# Editing a nanobody against a bacterial nucleotidyl transferase domain-containing protein

The target is a bacterial nucleotidyl transferase domain-containing protein.

Target sequence: MKAMVFAAGLGTRLRPLTDELPKALVDIGGVPALELVLRRLAAAGVTGAVVNTHHFHEKIAAFLRSKNNFGLRLELSREEAFPLETGGGLKKAAAFFDDGRPFFAYNADVYSELDLRALYAAHLASGALATLAARERPSARRLVFDQNMNLKGREGESSLPGLRPLAFSGIQVVSPSIFSKMTETGVFSVTGVYLRLAAAGEKIKGFEDVSPFWCDIGDLARLETVRRRAAQTGAVK

Starting nanobody, numbered sequentially along the chain: QVQLVETGGGLVQPGGSLRLSCTASGFIKRAQFLTWYRQAPGKQRELVAVIIRDGNVINYTDSVRGRFTISRDNTKNMVYLQMNSLKPEDTAVYYCNVIDDNSWGQGTQVTVSS

Computed backbone of the complex, before any changes:
């Protein structure tokens, strides 16, 4: 199995921690965020990954070398001029996903306890183009799903009754057949691709994340919350 | 590399049952996901069922959920598909596969016909 790891974020809300480090290398109880993600992916059976980079790309490369790539086949996708967002970054890395198998896509700034193997098995069983882990939580940017967890739009943009609003957890499984349907170019969000494809009748599914804990490291308060959870559960030994 | 041999196919009446077996040689212990696929005439190969290595995650395509049961025996390197309440729509060649390996066997034919 292969994975895409989104690590090109600027991390401006984590300053001064990110003045000399990329957000992906911010420490969570003695372990960089990127390391936790790669360890989870490896435990789920991932053997190869692409990590996109922008700020401090040489520090990410040096870190991965110092860890012997965690036993993974790792490639870096450097976004030199500017970050391409999730859709642009994924499209740039498309050649890596050449085995016809679904792959994980994982935001490096997410701390999750989701069963990644359950997510992958659900994706295989549905035959979807993409399966988005989504969680019942407050968010300004929730997606709406029908009773069968088919993506139907953004919260507030649909008048259909009976839709469930859920927030994307930053973790997904993607079928490589999506690349032939990715007509967008340049800088774009993969979420926008999914919304367009769902509106055109393509199968984009949600997977409800009911794991005990989820948080991103988007600011210092959230980082502290993640650090306490990781220490409490022993995730950072 | 894993070598895969499917057995247990045959002709059965609607409502009948079959048990498919898959013998896997080689390094099945590396495989996180073991699967059954099927291919009906003129259609693309589709997933039927998936089981992970430790057996605690199982999923099915909607058309077989509640009728088919995937299982595995790691000591014998075997994967099984118990098919109950068979329908004419289940007529296909059935293949087992390991997600981390591109190897495919010849498959086993299942025909559900009155």
């Amino acid at each position: 199995m292969k994975a895409m790891v989104f690590a090109a974020g600027l991390g401006t809300r984590l300053r001064p921690l990110t003045d000399e480090l990329p957000k992906a290398l911010v420490d969570i109880g003695g372990v960089p965020a990127l390391e936790l993600v790669l360890r989870r992916l490896a435990a789920a059976g991932v053997t190869g990954a692409v990590v996109n980079t922008h700020h401090f790309h040489e520090k990410i490369a040096a870190f991965l070398r110092s860890k012997n790539n965690f036993g993974l086949r790792l490639e870096l996708s450097r976004e030199e001029a500017f970050p391409l967002e999730t859709g642009g970054g994924l499209k740039k890395a498309a050649a890596f996903f050449d085995d016809g198998r679904p792959f994980f896509a994982y935001n490096a700034d997410v701390y999750s306890e989701l069963d990644l193997r359950a997510l992958y098995a659900a994706h295989l069983a549905s035959g979807a183009l993409a399966t988005l882990a989504a969680r019942e939580r407050p968010s300004a940017r929730r997606l709406v799903f029908d009773q069968n967890m088919n993506l139907k739009g953004r919260e507030g943009e649909s008048s259909l009754p009976g839709l469930r609003p859920l927030a994307f957890s930053g973790i997904q499984v993607v079928s490589p057949s999506i690349f032939s349907k990715m007509t967008e170019t340049g800088v774009f969000s993969v979420t926008g691709v999914y919304l367009r494809l769902a509106a055109a009748g393509e199968k984009i599914k949600g997977f409800e994340d009911v794991s005990p804990f989820w948080c991103d490291i988007g600011d210092l308060a959230r980082l502290e919350t993640v650090r306490r959870r990781a220490a409490q559960t022993g995730a950072v030994k | 590399q894993v070598q895969l041999v499917e057995t247990g196919g045959g002709l059965v009446q609607p409502g009948g049952s079959l048990r498919l077996s898959c013998t896997a040689s080689g390094f099945i212990k590396r495989a996180q996901f073991l699967t059954w696929y099927r291919q009906a005439p003129g259609k693309q190969r589709e997933l039927v069922a998936v089981i992970i290595r430790d057996g605690n995650v199982i999923n099915y395509t909607d058309s077989v959920r509640g009728r088919f049961t995937i299982s595995r025996d790691n000591t014998k390197n075997m994967v099984y598909l118990q098919m109950n309440s068979l329908k004419p729509e289940d007529t296909a060649v059935y293949y087992c596969n390991v997600i981390d390996d591109n190897s495919w066997g010849q498959g086993t034919q299942v025909t559900v016909s009155s």

All structures and binding outcomes here are computed, and none has been measured experimentally.

## Candidate 1

Problem: I99M+D101S changes the binder's CDR3. Ile99 rests against target Tyr120 and Leu124, and the backbones of binder Ile99 and Asp101 hydrogen-bond to target Arg101. Which way does predicted binding move?

Solution: Sharply downward, so the starting design remains the running best. The candidate cannot be placed reliably on the target, leaving no contacts to explain the loss.

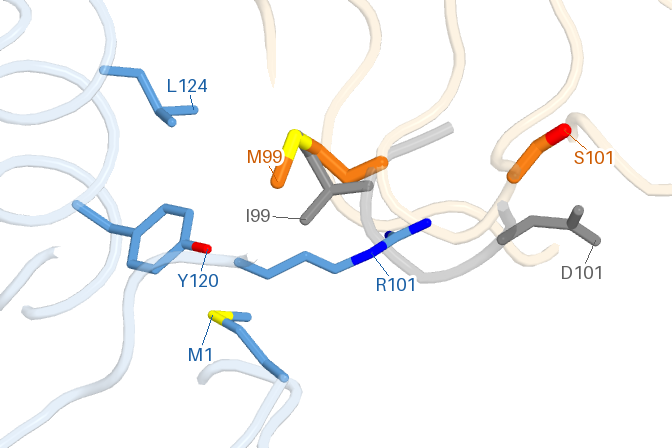
I99M+D101S is shown near target Met1, Arg101, Tyr120 and Leu124, with old side chains gray, new ones orange and target residues blue. Only one of the repeated predictions is pictured each time, with dashes for its possible hydrogen bonds; some don't hold up in repeat predictions, and the text doesn't count them.

## Candidate 2

Problem: In I52V+D101E, the old CDR2 residue Ile52 touches target Arg117, while binder Asp101 bonds through its backbone to target Arg101. What is the expected effect on binding?

Solution: It is expected to enhance binding greatly, and both edits enter the running best. The smaller Val52 still touches Arg117, and the longer Glu101 keeps the negative charge and backbone bond. These unchanged contacts do not explain the gain.

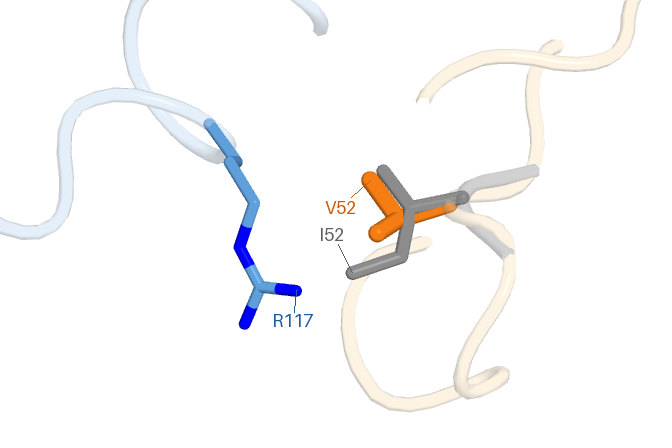
I52V is shown beside target Arg117.

## Candidate 3

Problem: V57I+I99E replaces Val57 in CDR2, which lies against target Arg117 and Ala118, and Ile99, which contacts target Met1, Tyr120 and Leu124 besides its backbone bond to Arg101. Can the pair be regarded as beneficial?

Solution: Yes, it is predicted to be beneficial, and both edits are carried forward. Ile57 keeps the same partners. Glu99 retains the backbone bond and Leu124 contact, gives up Met1 and Tyr120, and forms a salt bridge with target Arg101. Elsewhere, binder Gln32 and Asn102 settle against target Arg117 and Arg101 respectively, while binder Asp100 and Glu101 lose their hydrogen bonds to the target. Charge pairing plausibly helps, though neither edit is tested alone.

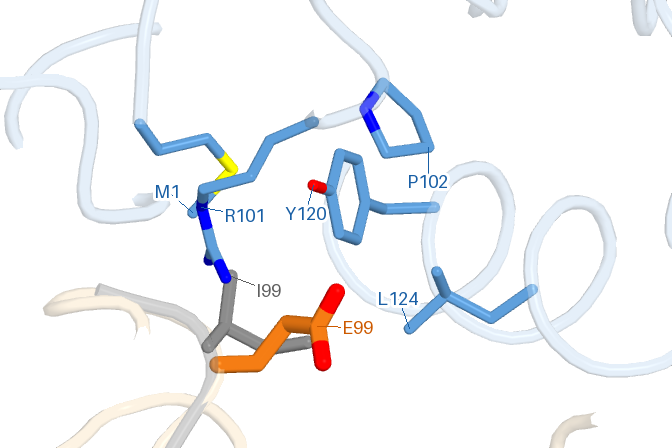
I99E is shown with target Met1, Arg101, Pro102, Tyr120 and Leu124.

## Candidate 4

Problem: Q32W+N59M alters Gln32 in CDR1, which hydrogen-bonds to the backbone of target Ala43 and touches Arg117, and Asn59 in CDR2, which sits against target Ala121 and Ala125. Could this weaken the interaction?

Solution: Yes, it is predicted to weaken it greatly, and the running best stands. Trp32 meets target Ala44, Gly45 and Arg117 but lacks the Ala43 bond, while Met59 trades Ala125 for Ala122. The lost bond or the shift along the helix may be responsible.

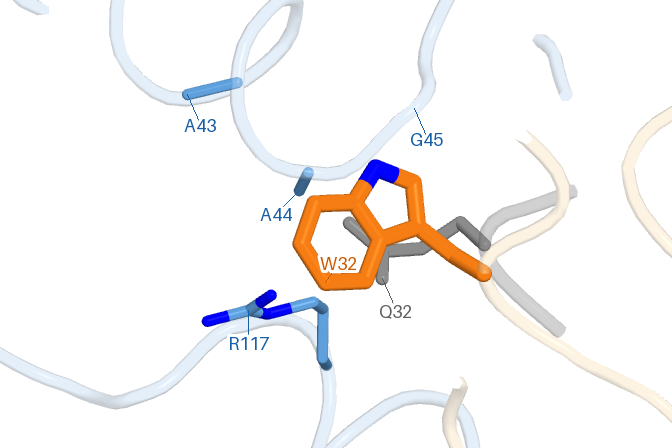
Q32W is shown with target Ala43, Ala44, Gly45 and Arg117.

## Candidate 5

Problem: I57V+N59F edits two binder residues along one target helix, Ile57 on Arg117 and Ala118, and Asn59 on Ala121 and Ala125. Briefly, what happens to binding?

Solution: Predicted binding is badly impaired, and neither edit is kept. No dependable arrangement emerges. Since Val57 is accommodated in earlier designs, the bulky Phe59 is the likelier culprit, although it is not isolated.

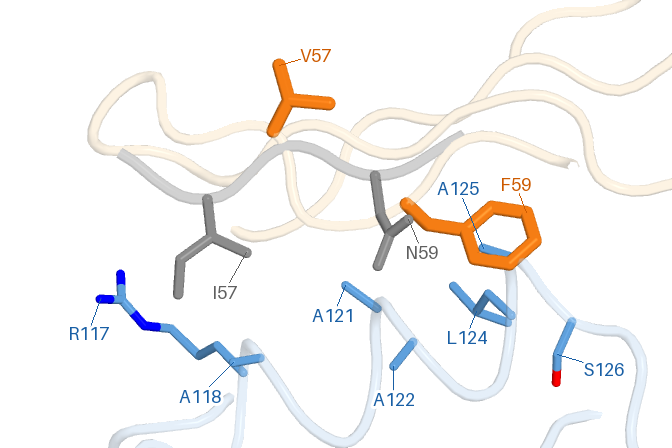
I57V+N59F is overlaid on the earlier design's pose, near target Arg117, Ala118, Ala121 and Ala125.

## Candidate 6

Problem: V50H+V98H puts histidines in place of Val50 in CDR2, which touches target Ala121, and Val98 in CDR3, which has no lasting target contact. In which direction does binding move?

Solution: Steeply downward in the prediction, so both valines stay. The modelled complex is too uncertain to read. A larger, polar ring may fit poorly against Ala121, or His98 may disturb the binder's own loop.

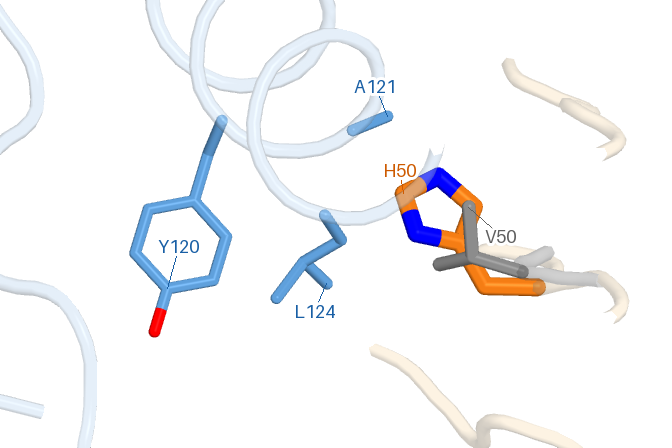
V50H is overlaid on the earlier design's pose, near target Tyr120, Ala121 and Leu124.

## Candidate 7

Problem: I57F+N59I replaces binder Ile57, next to target Arg117 and Ala118, and binder Asn59, next to target Ala121 and Ala125. What effect on binding is expected?

Solution: It is expected to diminish binding greatly, and the running best is unchanged. There is no trustworthy placement to inspect. This alanine-rich helix may require a close approach that an aromatic ring at 57 or a branched side chain at 59 obstructs.

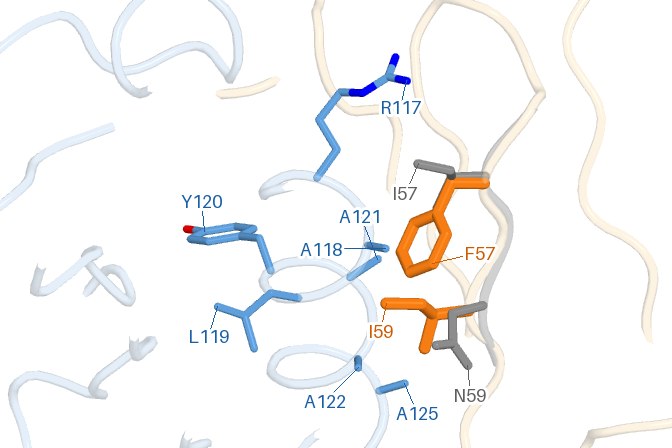
I57F+N59I is overlaid on the earlier design's pose, near target Arg117, Ala118, Ala121 and Ala125.

## Candidate 8

Problem: Q32Y+F33M changes neighbours in CDR1. Gln32 bonds to target Ala43 and touches Arg117, while Phe33 nestles among target Met1, Arg117 and Tyr120. Is this beneficial for engaging the target?

Solution: No, it is predicted to be highly detrimental and is dropped. Tyr32 only grazes Arg117, without the Ala43 bond, and Met33 loses Met1. Binder Asp54 loses its salt bridge to Arg117, and binder Asn59 leaves target Ala121. The backbone of binder Ala31 gains a bond to Arg117, and binder Arg53 pairs with target Asp115 but approaches the like-charged Arg117. The new bonds apparently fail to offset these disruptions.

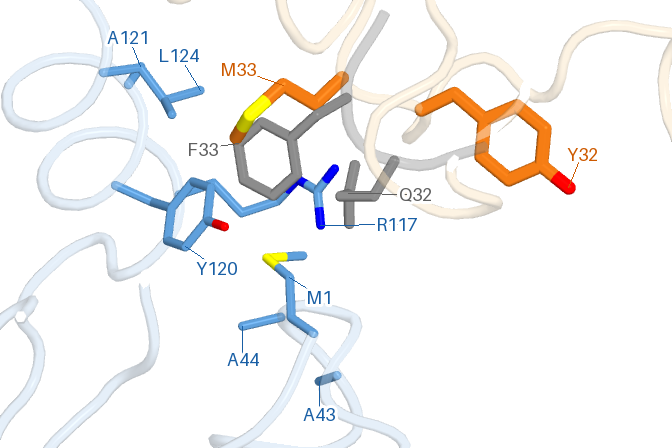
Q32Y+F33M is shown with target Met1, Ala43, Arg117 and Tyr120.

## Candidate 9

Problem: F33Y+N102S adds a hydroxyl to binder Phe33, which contacts target Met1, Arg117 and Tyr120, and shortens Asn102 in CDR3, which leans on target Arg101. Could the interaction weaken?

Solution: Yes, the computed interaction is much weaker, and the running best holds. No clear binding mode appears. Burying a hydroxyl may be costly, or serine may be too short to support Arg101.

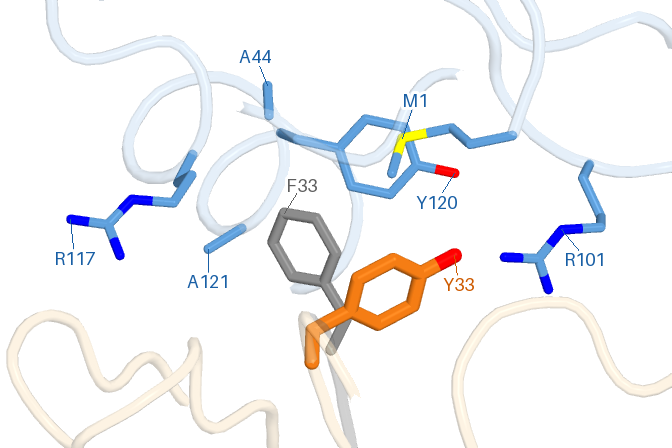
F33Y is overlaid on the earlier design's pose, near target Met1, Arg117 and Tyr120.

## Candidate 10

Problem: V52A+N102D trims binder Val52, which touches target Arg117, and puts a charge at binder Asn102, which touches target Arg101. In brief, how does binding fare?

Solution: It is severely impaired in the prediction, so the edits are discarded. Aspartate could in principle pair with Arg101, but no reliable complex supports that. Alanine may leave a gap beside Arg117, though either edit could be at fault.

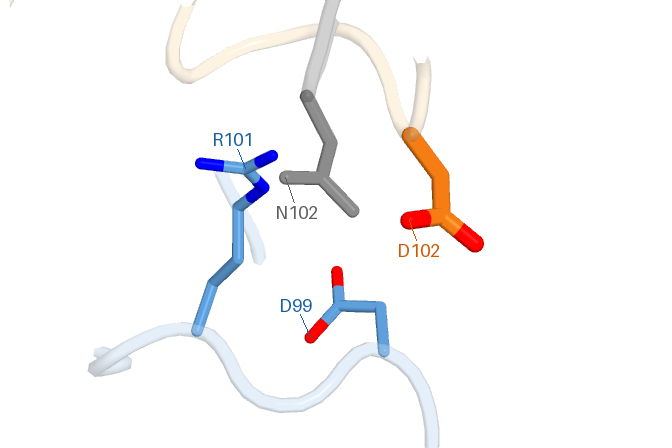
N102D is shown with target Asp99 and Arg101.

## Candidate 11

Problem: D54E+N56Q lengthens two CDR2 residues that hold target Arg117, Asp54 by a salt bridge and Asn56 by a hydrogen bond. Which way does binding go?

Solution: Predicted binding falls a long way, and the running best remains. The binder's position is unresolved. Both edits preserve the functional group, which suggests that reach matters as well as chemistry around Arg117.

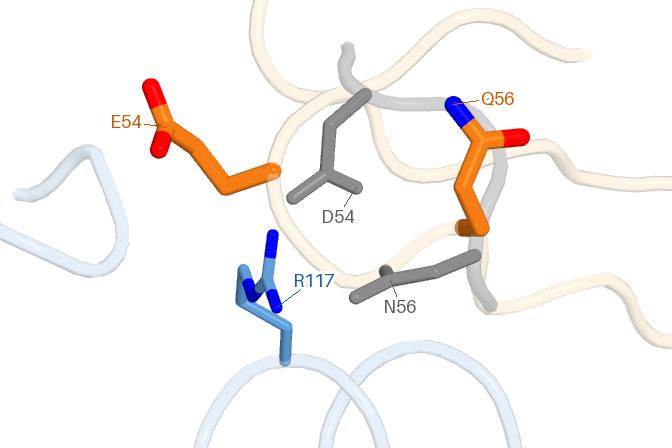
D54E+N56Q is overlaid on the earlier design's pose, beside target Arg117.

## Candidate 12

Problem: D100V+N102Q replaces binder Asp100, which just brushes target Met1 and Arg101, and binder Asn102, which rests on that arginine. What is the expected effect?

Solution: Binding is expected to diminish greatly, and neither edit is retained. Val100 makes no persistent contact, and Gln102 moves to target Asp99, touching it and bonding to its backbone. Binder Glu101 regains its backbone bond to target Arg101, but binder Glu99 loses target Leu124. The lost packing may outweigh the added hydrogen bonds.

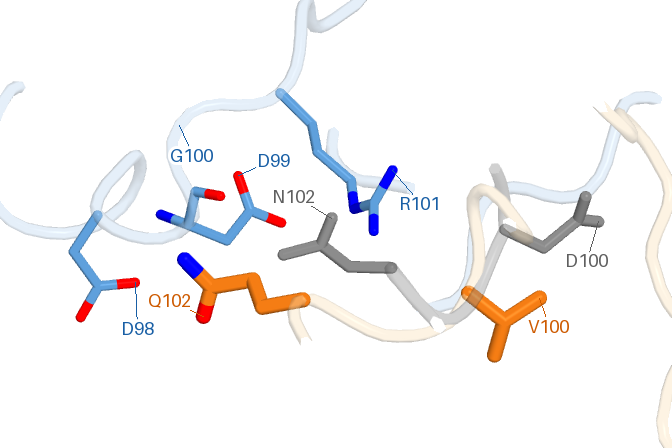
D100V+N102Q is shown with target Asp98, Asp99, Gly100 and Arg101.

## Candidate 13

Problem: F33W+N59F enlarges binder Phe33, amid target Met1, Arg117 and Tyr120, and binder Asn59, against target Ala121 and Ala125. Can this count as beneficial?

Solution: No, it is modelled as strongly detrimental, leaving the running best in place. No credible docking emerges. Crowding is plausible at either site, and Phe59 also features in the loss seen with candidate 5.

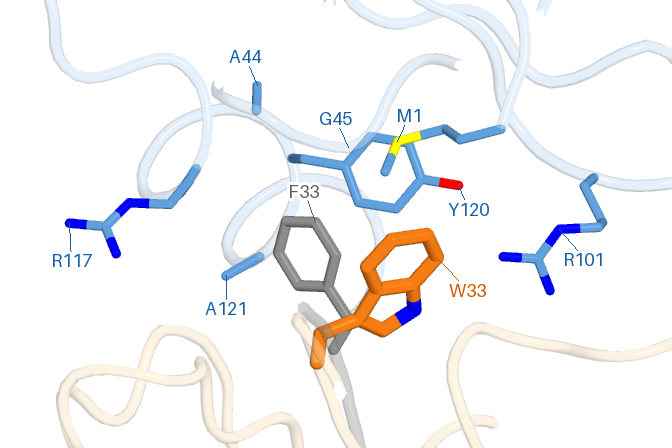
F33W is overlaid on the earlier design's pose, near target Met1, Arg117 and Tyr120.

## Candidate 14

Problem: Q32Y+D100K replaces binder Gln32, which bonds to target Ala43 and touches Arg117, and reverses the charge of binder Asp100, in light contact with target Met1 and Arg101. Might this weaken the interaction?

Solution: Yes, a large weakening is predicted, and the edits are set aside. The new contacts are uncertain. Tyrosine may forfeit the Ala43 bond, as in candidate 8, and lysine may repel Arg101.

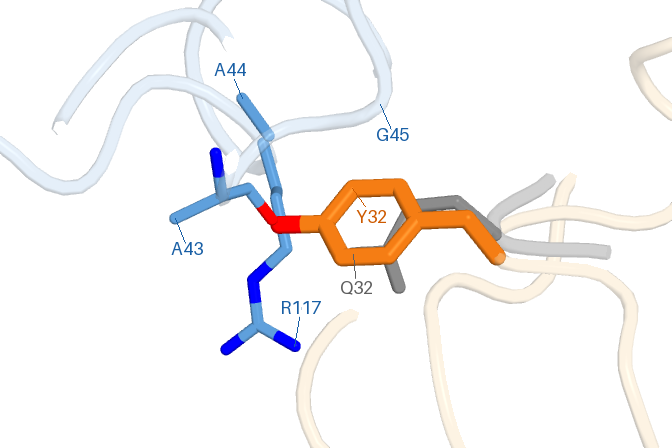
Q32Y is overlaid on the earlier design's pose, near target Ala43, Ala44, Gly45 and Arg117.

## Candidate 15

Problem: F33Y+E99R alters binder Phe33, against target Met1, Arg117 and Tyr120, and binder Glu99, which touches target Leu124 and holds Arg101 by a salt bridge and backbone bond. Briefly, what does this do to binding?

Solution: It greatly impairs predicted binding, so the running best stays. No convincing complex forms in the model. Arginine at 99 probably turns attraction to Arg101 into repulsion, and Tyr33 may contribute too.

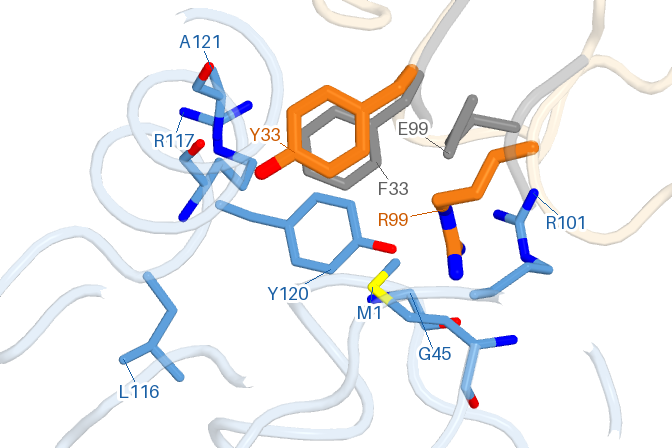
F33Y+E99R is overlaid on the earlier design's pose, near target Met1, Arg101, Arg117 and Tyr120.

## What this target wants from a binder

The overall best is candidate 3, which carries I52V+V57I+I99E+D101E and is predicted to bind far better than the start, with a confidently modelled interface.

Final sequence: QVQLVETGGGLVQPGGSLRLSCTASGFIKRAQFLTWYRQAPGKQRELVAVIVRDGNIINYTDSVRGRFTISRDNTKNMVYLQMNSLKPEDTAVYYCNVEDENSWGQGTQVTVSS

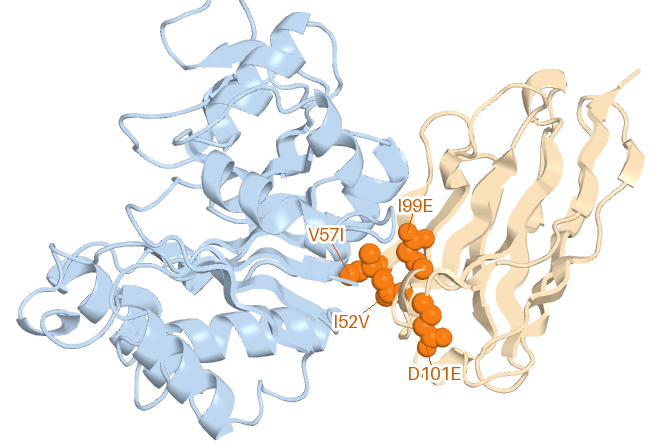
The whole final complex is shown with the target pale blue, the binder pale orange and side chains that differ from the start as orange spheres.

The predictions favor a binder organized around two target arginines. Helical Arg117 takes short polar partners, binder Asp54 and Asn56, with aliphatic Val52 and Ile57 alongside. Arg101, in a target loop, takes the binder's acidic Glu99 and small amide Asn102. Binder Glu101 is retained without a steady contact of its own.

Around these, the favored binder has Gln32 to bond with the target's Ala43 backbone and Phe33 to fit among target Met1, Arg117 and Tyr120. Binder Val50, Asn59 and framework Leu47 cover target Ala121, Leu124 and Ala125 with modestly sized side chains.

The predictions disfavor designs with rings at binder positions 32, 50, 57 or 59, replacements for Phe33, Asn59 or Asn102, longer residues at 54 and 56, or positive charge near target Arg101. Because the edits all come in pairs, each single-position preference remains an inference.